This site on the cellobiose-specific IIB component of a Bacillaceae PTS system poses a mixed chemical problem. Arginine and lysine side chains lie beside exposed phenylalanine, proline and valine, so a binder must accommodate positive charge and nonpolar surface together.

Target sequence: MKRILLACSAGMSTSMVVSKMKKAAETLGEEYYIYAIPEGAIEEELQAHHDEVVVIMLGPQVRFARRATEKRAAPYGIPVDVMDVRLYGTADGEKLLQKALQLAKQRQ

Starting 84-residue minibinder: GNFLSEEEEKEARRDLLEEIKEAKEELKEEIKEVKRGEDENPRIPYMIYLAIFPEMAKHVETEELMKEMKEFEELLEEYRKLLQ

Co-folded model of the target and the binder:
Amino acid sequence: MKRILLACSAGMSTSMVVSKMKKAAETLGEEYYIYAIPEGAIEEELQAHHDEVVVIMLGPQVRFARRATEKRAAPYGIPVDVMDVRLYGTADGEKLLQKALQLAKQRQ
Amino acid sequence: GNFLSEEEEKEARRDLLEEIKEAKEELKEEIKEVKRGEDENPRIPYMIYLAIFPEMAKHVETEELMKEMKEFEELLEEYRKLLQ
Repeated sequence: MKRILLACSAGMSTSMVVSKMKKAAETLGEEYYIYAIPEGAIEEELQAHHDEVVVIMLGPQVRFARRATEKRAAPYGIPVDVMDVRLYGTADGEKLLQKALQLAKQRQ
Repeated sequence: GNFLSEEEEKEARRDLLEEIKEAKEELKEEIKEVKRGEDENPRIPYMIYLAIFPEMAKHVETEELMKEMKEFEELLEEYRKLLQ
């Protein structure tokens, strides 16, 4: 199953964003495992599941990690981006899913 | 833990500097949208940029990074005043 990996700060929940993105994926009739982990856990997650992860979406609060995450994901061809502040803040799951899938299609 | 070489640390600091500058430019653009009345819910982006600040500040260790973070903080104060 293809994975859409969201990453957030250690003390923050993105459960509303995940829930809304899952609902959007169900409407499209596509199977994605959509989930969130702390930013510090990305390295281990890639070691375990890089062959299933199709995109990494960083929460705006962890944008400081964007370039390091890109470097760690690059050997696997996994694109990385920071979620738009307005889309994240309104939990716009449909638009966030659309951006994630657009990035996944552009992978190296 | 991970032990970074001196070169890797310099690269990480440059990467952080670029992210702070990008976040700062995004915040400037949001402030302009708020001033023009183009943002229906300006408190939402404000709260997120407010949360971004301390997360980036944890990694600031040079005068150049401190200068950029001070400018970011000043933009947050400007934004806050617009919401009053």

All structures and binding outcomes here are computed, not measured. Each step mutates the binder and is compared with the parent, the best design up to that point. Initially, acidic residues along binder helix 1 pair with the target's basic side chains, while helix 2 covers target Pro60, Phe64 and Val85.

## Step 1: N41Y and F72M

N41Y with F72M seems to diminish predicted affinity sharply, and the variant cannot be placed reliably on the target. Neither binder Asn41, in a loop, nor Phe72, in helix 3, steadily touches the target in the parent, so contacts do not explain the loss.

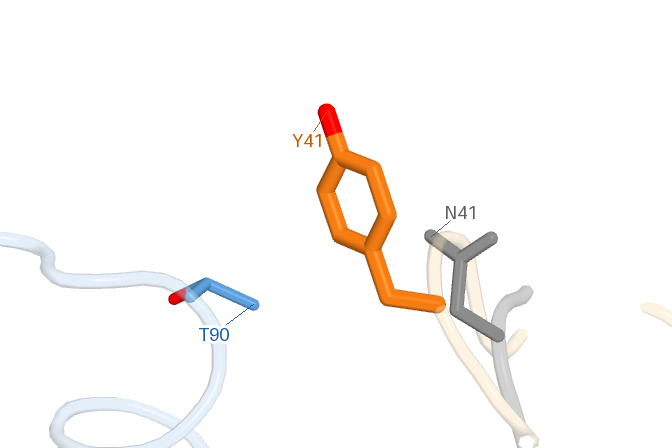
N41Y near target Thr90, with the old side chain gray, the new one orange and target residues blue. In every panel, a dashed line is a polar contact in that particular model; the text counts only contacts that most of the models share.

## Step 2: N2V and E26F

The computed binding call for N2V with E26F is a large loss, with no dependable binding geometry. Binder Asn2 has no lasting target contact, but Glu26 in helix 1 forms a salt bridge with target Arg63. Phenylalanine cannot supply that charge, a plausible cause.

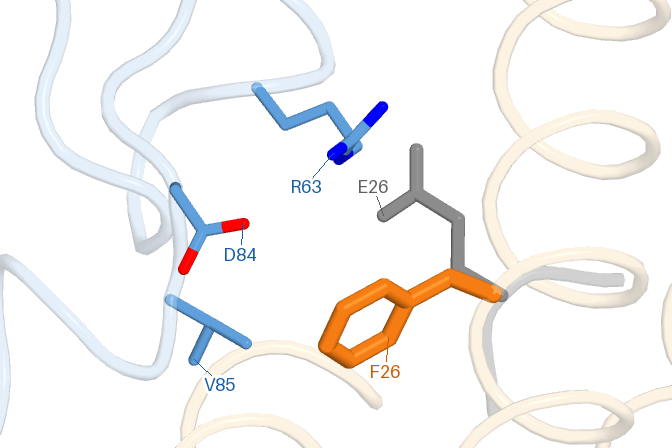
E26F with target Arg63, Asp84 and Val85.

## Step 3: E18R and D39E

Under E18R and D39E, predicted binding is far worse and the binder's position uncertain. Binder Glu18 in helix 1 grazes target Arg67, so an arginine there may be repelled. D39E lengthens a loop residue that pairs with target Arg86 but preserves its charge.

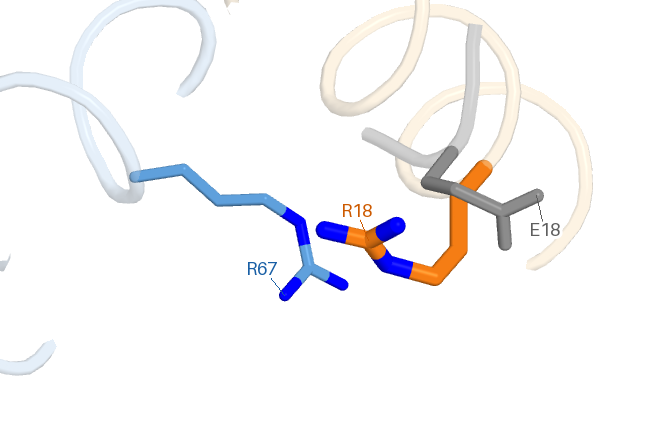
E18R beside target Arg67, with the variant overlaid on the parent's pose.

## Step 4: L16V and E30W

L16V with E30W, both in helix 1, seems to lower modelled affinity. Binder Val16, like the leucine, only brushes target Phe64. Trp30 rests against target Arg86 where Glu30 made a salt bridge, and binder Glu19 loses its bridge to target Arg67. The aromatic contact may be a poor substitute for charge pairing.

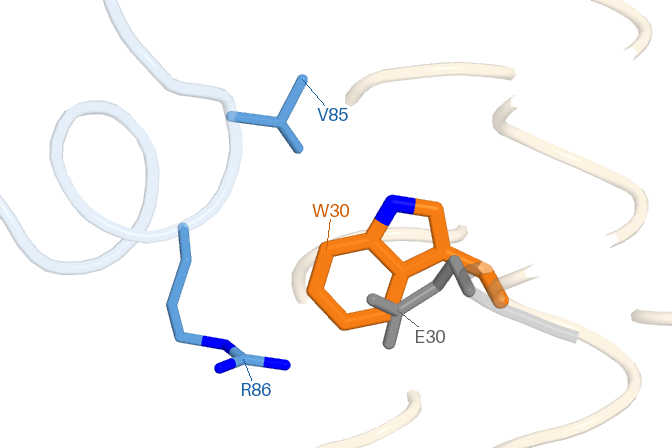
E30W with target Val85 and Arg86.

## Step 5: E11D and E19D

The prediction for E11D with E19D is a large loss, and no trustworthy complex emerges. In the parent's helix 1, Glu11 pairs with target Lys71, while Glu19 bridges target Arg63, Arg66 and Arg67 and touches Phe64. Aspartate keeps the charge but is one methylene shorter, suggesting that reach matters at one or both positions.

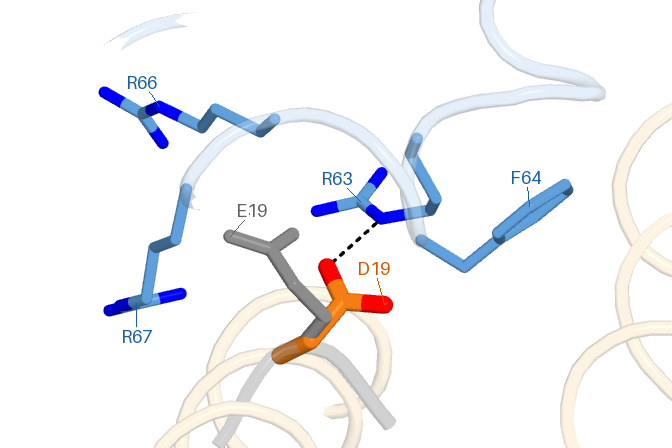
E19D among target Arg63, Phe64, Arg66 and Arg67.

## Step 6: A51G and A57M

Under A51G and A57M, both in helix 2, predicted binding is better, and this variant becomes the parent. Binder residue 51 still only skims target Gln61, and residue 57 still has no steady contact. The gains lie elsewhere: binder Glu18 bridges target Arg67, Ile48 reaches target Gly89, and Ile52 meets target Gln61. The helices may seat more closely, though neither mutation can be credited alone.

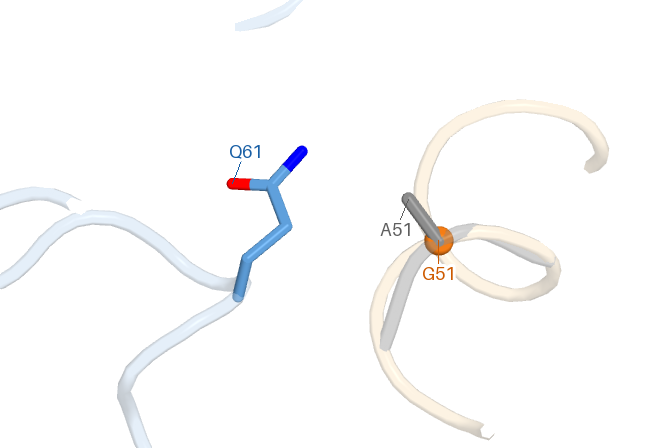
A51G beside target Gln61.

## Step 7: D39E and E55Q

D39E with E55Q seems to weaken predicted affinity greatly. Binder Glu39 retains the salt bridge to target Arg86, while residue 55 in helix 2 moves from target Gln61 to Phe64. Binder Ile44 and Ile48 lose contact with target Thr90 and Gly89, respectively, which may indicate looser seating of helix 2.

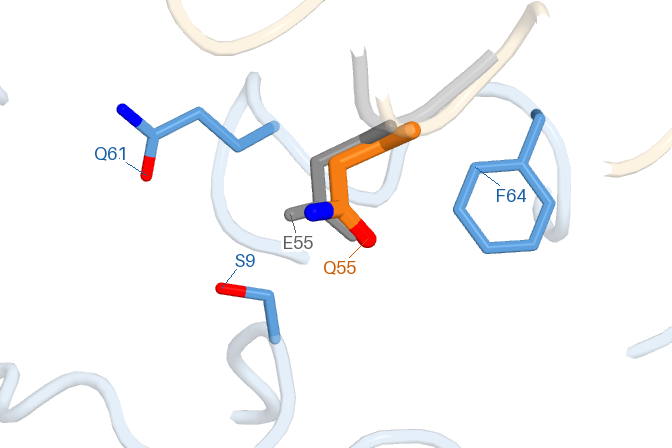
E55Q with target Ser9, Gln61 and Phe64.

## Step 8: P45V and E55Q

The computed call for P45V with E55Q is a gain, and both are carried forward. In helix 2, Val45 keeps the proline's contact with target Arg86 and adds Val85, a good nonpolar match. Binder Gln55 now touches both target Gln61 and Phe64. Binder Met56 gains target Arg63, while Ile44 loses Thr90. Since E55Q also appears in step 7, its effect may depend on the accompanying mutation.

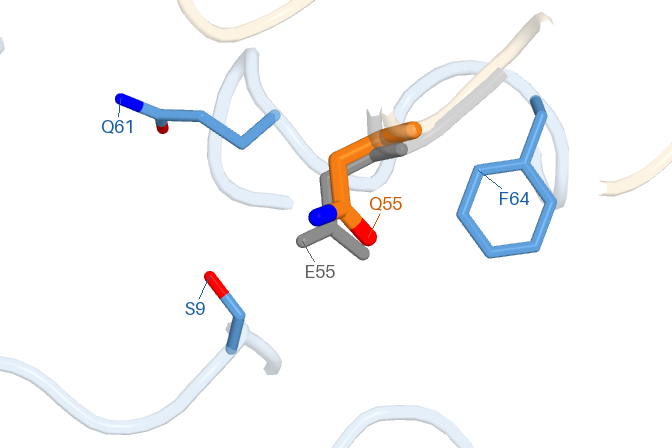
E55Q near target Ser9, Gln61 and Phe64.

## Step 9: E26L and I44F

With E26L and I44F, modelled binding is far worse. Binder Leu26 gives up the salt bridge to target Arg63 and hardly reaches it, while Phe44 in helix 2 lies against target Gly89 as isoleucine did. Together with step 2, this suggests that position 26 needs its charge, although neither step isolates it.

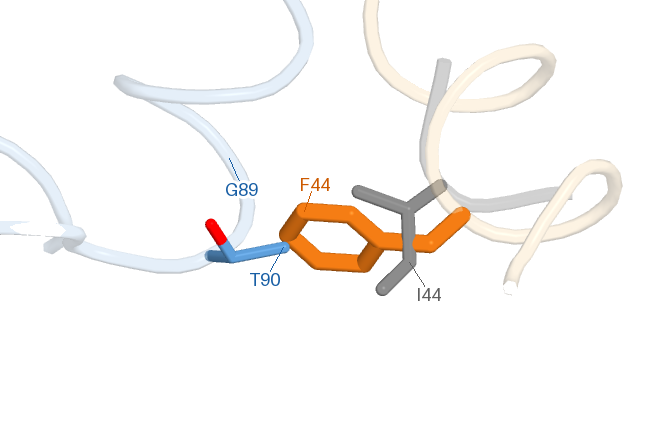
I44F with target Gly89 and Thr90.

## Step 10: A23V and I52E

A23V with I52E seems to cut predicted affinity severely, leaving the binding mode unresolved. In the parent, Ala23 in helix 1 sits against target Arg63, and Ile52 in helix 2 covers target Pro60 and Arg63. Valine may crowd the arginine, and glutamate may bury a charge against the proline ring.

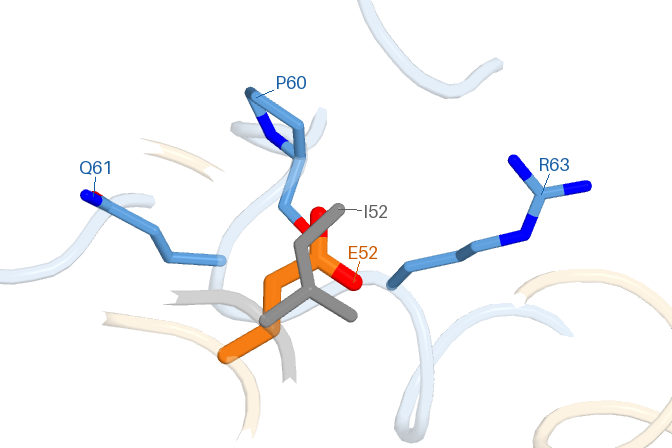
I52E with target Pro60, Gln61 and Arg63.

## Step 11: D39E and M56F

The predicted result for D39E with M56F is a gain, giving a new parent. Binder Glu39 keeps the bridge to target Arg86. In helix 2, Phe56 retains methionine's contact with target Arg63 and adds Phe64, where ring against ring is a favorable pairing. That new contact is the likelier source of the gain, since D39E also accompanies the losses in steps 3 and 7.

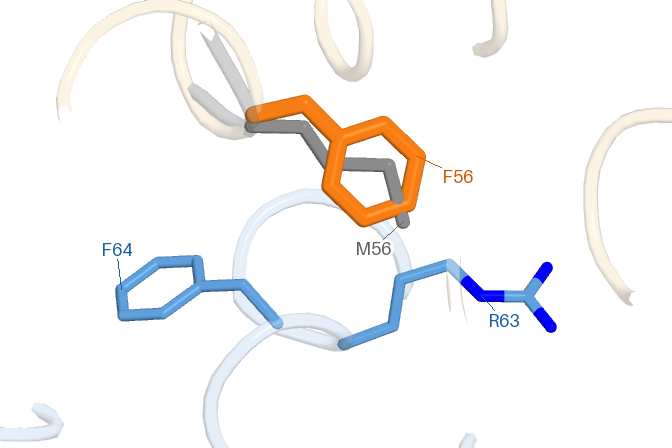
M56F with target Arg63 and Phe64.

## Step 12: L16H and R43E

Under L16H and R43E, computed binding is worse. Binder His16 touches target Phe64 as Leu16 does in the parent, but is more polar. Residue 43 in helix 2 has no steady contact in either form. Binder Glu11, Glu19 and Glu22 gain contacts with target Lys71, Phe64 and Arg63, respectively, yet these apparently do not compensate, and binder Ile52 loses target Arg63.

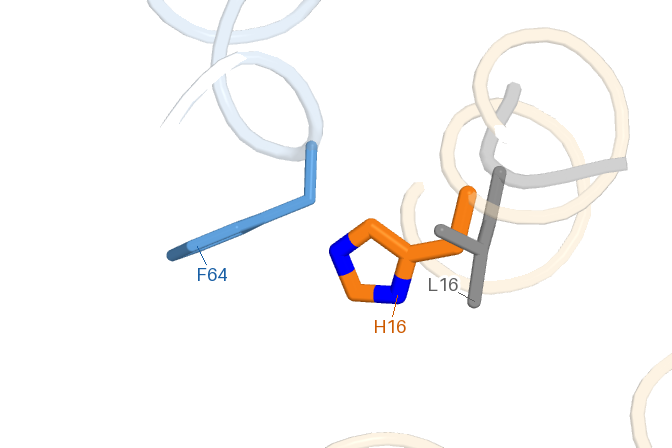
L16H beside target Phe64.

## Step 13: E33A and R43E

E33A with R43E seems to leave predicted affinity about intact, and the parent is kept. Binder Ala33 in helix 1 forfeits the salt bridge to target Arg86, and Glu43 again makes no steady contact. The bridge may be redundant, since the parent's Glu30 and Glu39 pair with the same arginine. The apparent tolerance of R43E points to L16H in step 12.

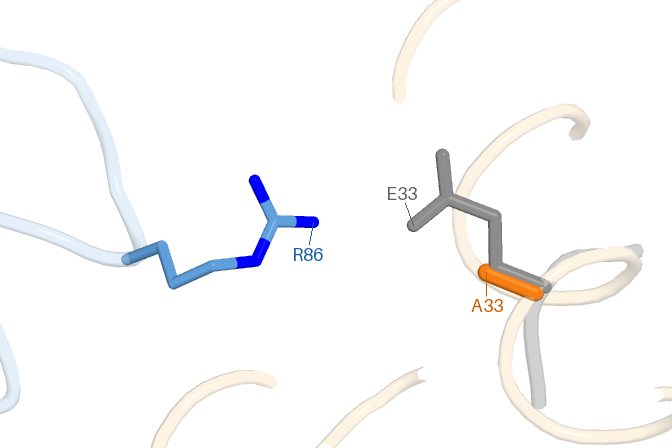
E33A near target Arg86.

## Step 14: L16H and E77K

The modelled call for L16H with E77K is a loss. Binder residue 77 in helix 3 has no steady target contact before or after. His16 again touches target Phe64, and the surrounding changes largely repeat step 12: binder Glu19 gains Phe64, Glu22 bridges target Arg63, and Ile52 loses that arginine. With step 4, this suggests that leucine suits the aromatic ring better than a smaller or more polar side chain.

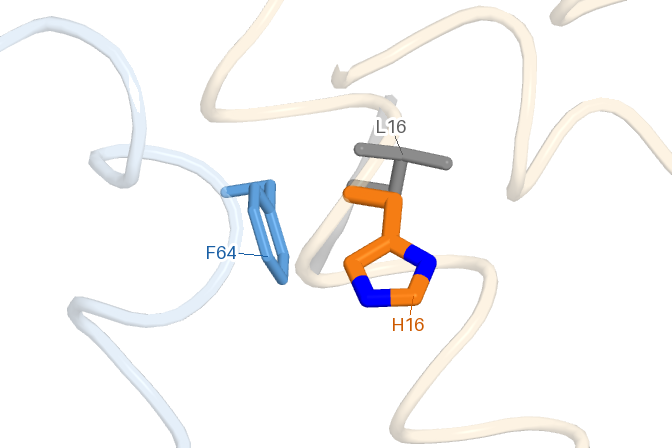
L16H against target Phe64.

## Step 15: E19D and F56T

Under E19D and F56T, predicted binding is far worse, with no reliable placement. The parent's Glu19 bridges target Arg63 and Arg66, and its Phe56 covers target Arg63 and Phe64. Both replacements are shorter, so either may strip support from this central patch.

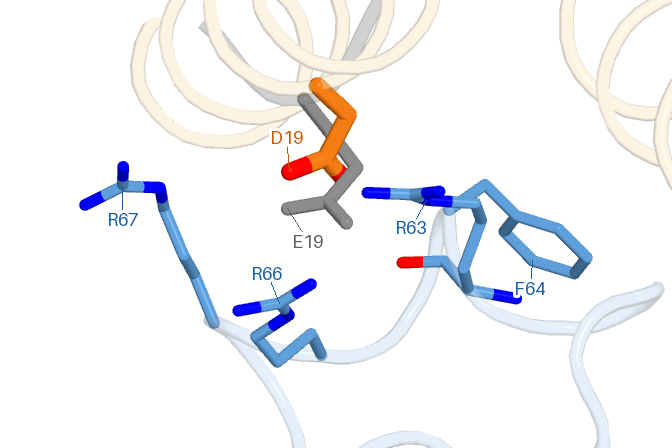
E19D with target Arg63, Phe64, Arg66 and Arg67, the variant superimposed on the parent's pose.

## Step 16: E11D and Q55F

E11D with Q55F seems to diminish modelled affinity sharply, and the parent stands. Binder Asp11 loses the bridge to target Lys71 and only grazes Arg67, while Phe55 keeps target Phe64 but loses Gln61. The binder shifts: its Asp15 trades target Lys71 for Arg67, Glu22 trades Arg67 for Arg63, Ile44 gains Val85, and Leu16 leaves Phe64. A shortened anchor or a bulky ring could each cause this displacement.

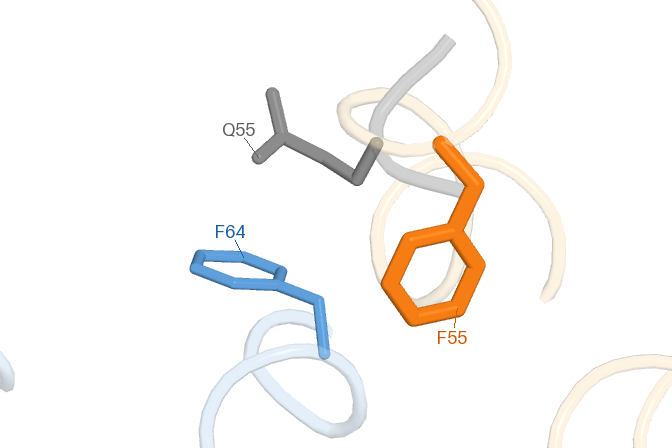
Q55F beside target Phe64, with the parent overlaid on the new pose.

## What the predictions favor

The best design comes from step 11 and carries D39E, P45V, A51G, E55Q, M56F and A57M. Its predicted binding is far better than the starting design's, and its interface is modelled with confidence.

Final sequence: GNFLSEEEEKEARRDLLEEIKEAKEELKEEIKEVKRGEEENPRIVYMIYLGIFPQFMKHVETEELMKEMKEFEELLEEYRKLLQ

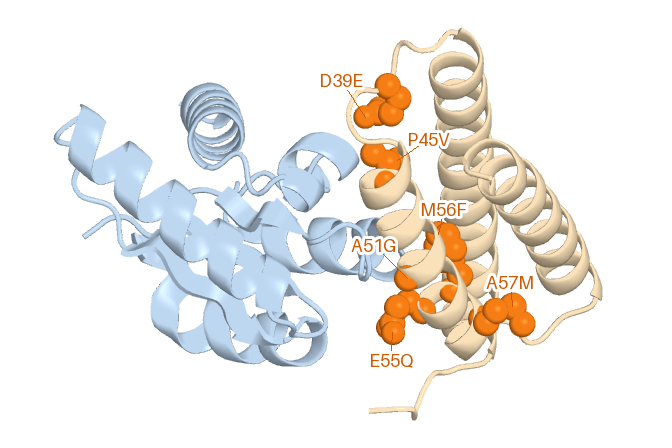
The final complex, with the target pale blue, the binder pale orange and side chains that differ from the start as orange spheres.

The predictions favor acidic side chains with enough reach along helix 1. Binder Glu11 and Asp15 pair with target Lys71, and Glu18, Glu19, Glu22 and Glu26 engage the cluster of target Arg63, Arg66 and Arg67. Binder Glu30 and the loop residue Glu39 hold target Arg86, where Glu33 appears dispensable.

Beside these charges, they favor fitted nonpolar contacts. Binder Val45, Ile48, Tyr49 and Ile52 cover target Val85 and Pro60, while Leu16, Phe56 and His59 surround target Phe64. Binder Gln55 spans target Gln61 and Phe64, and the small Ala23 adjoins target Arg63.

Because every mutation comes in a pair, the cautions are inferences. The predictions argue against shortening binder Glu11 or Glu19, making Glu26 or Glu30 nonpolar, placing a positive charge at 18 or a negative one at 52, shrinking Leu16 or Phe56, and putting histidine at 16 or phenylalanine at 55.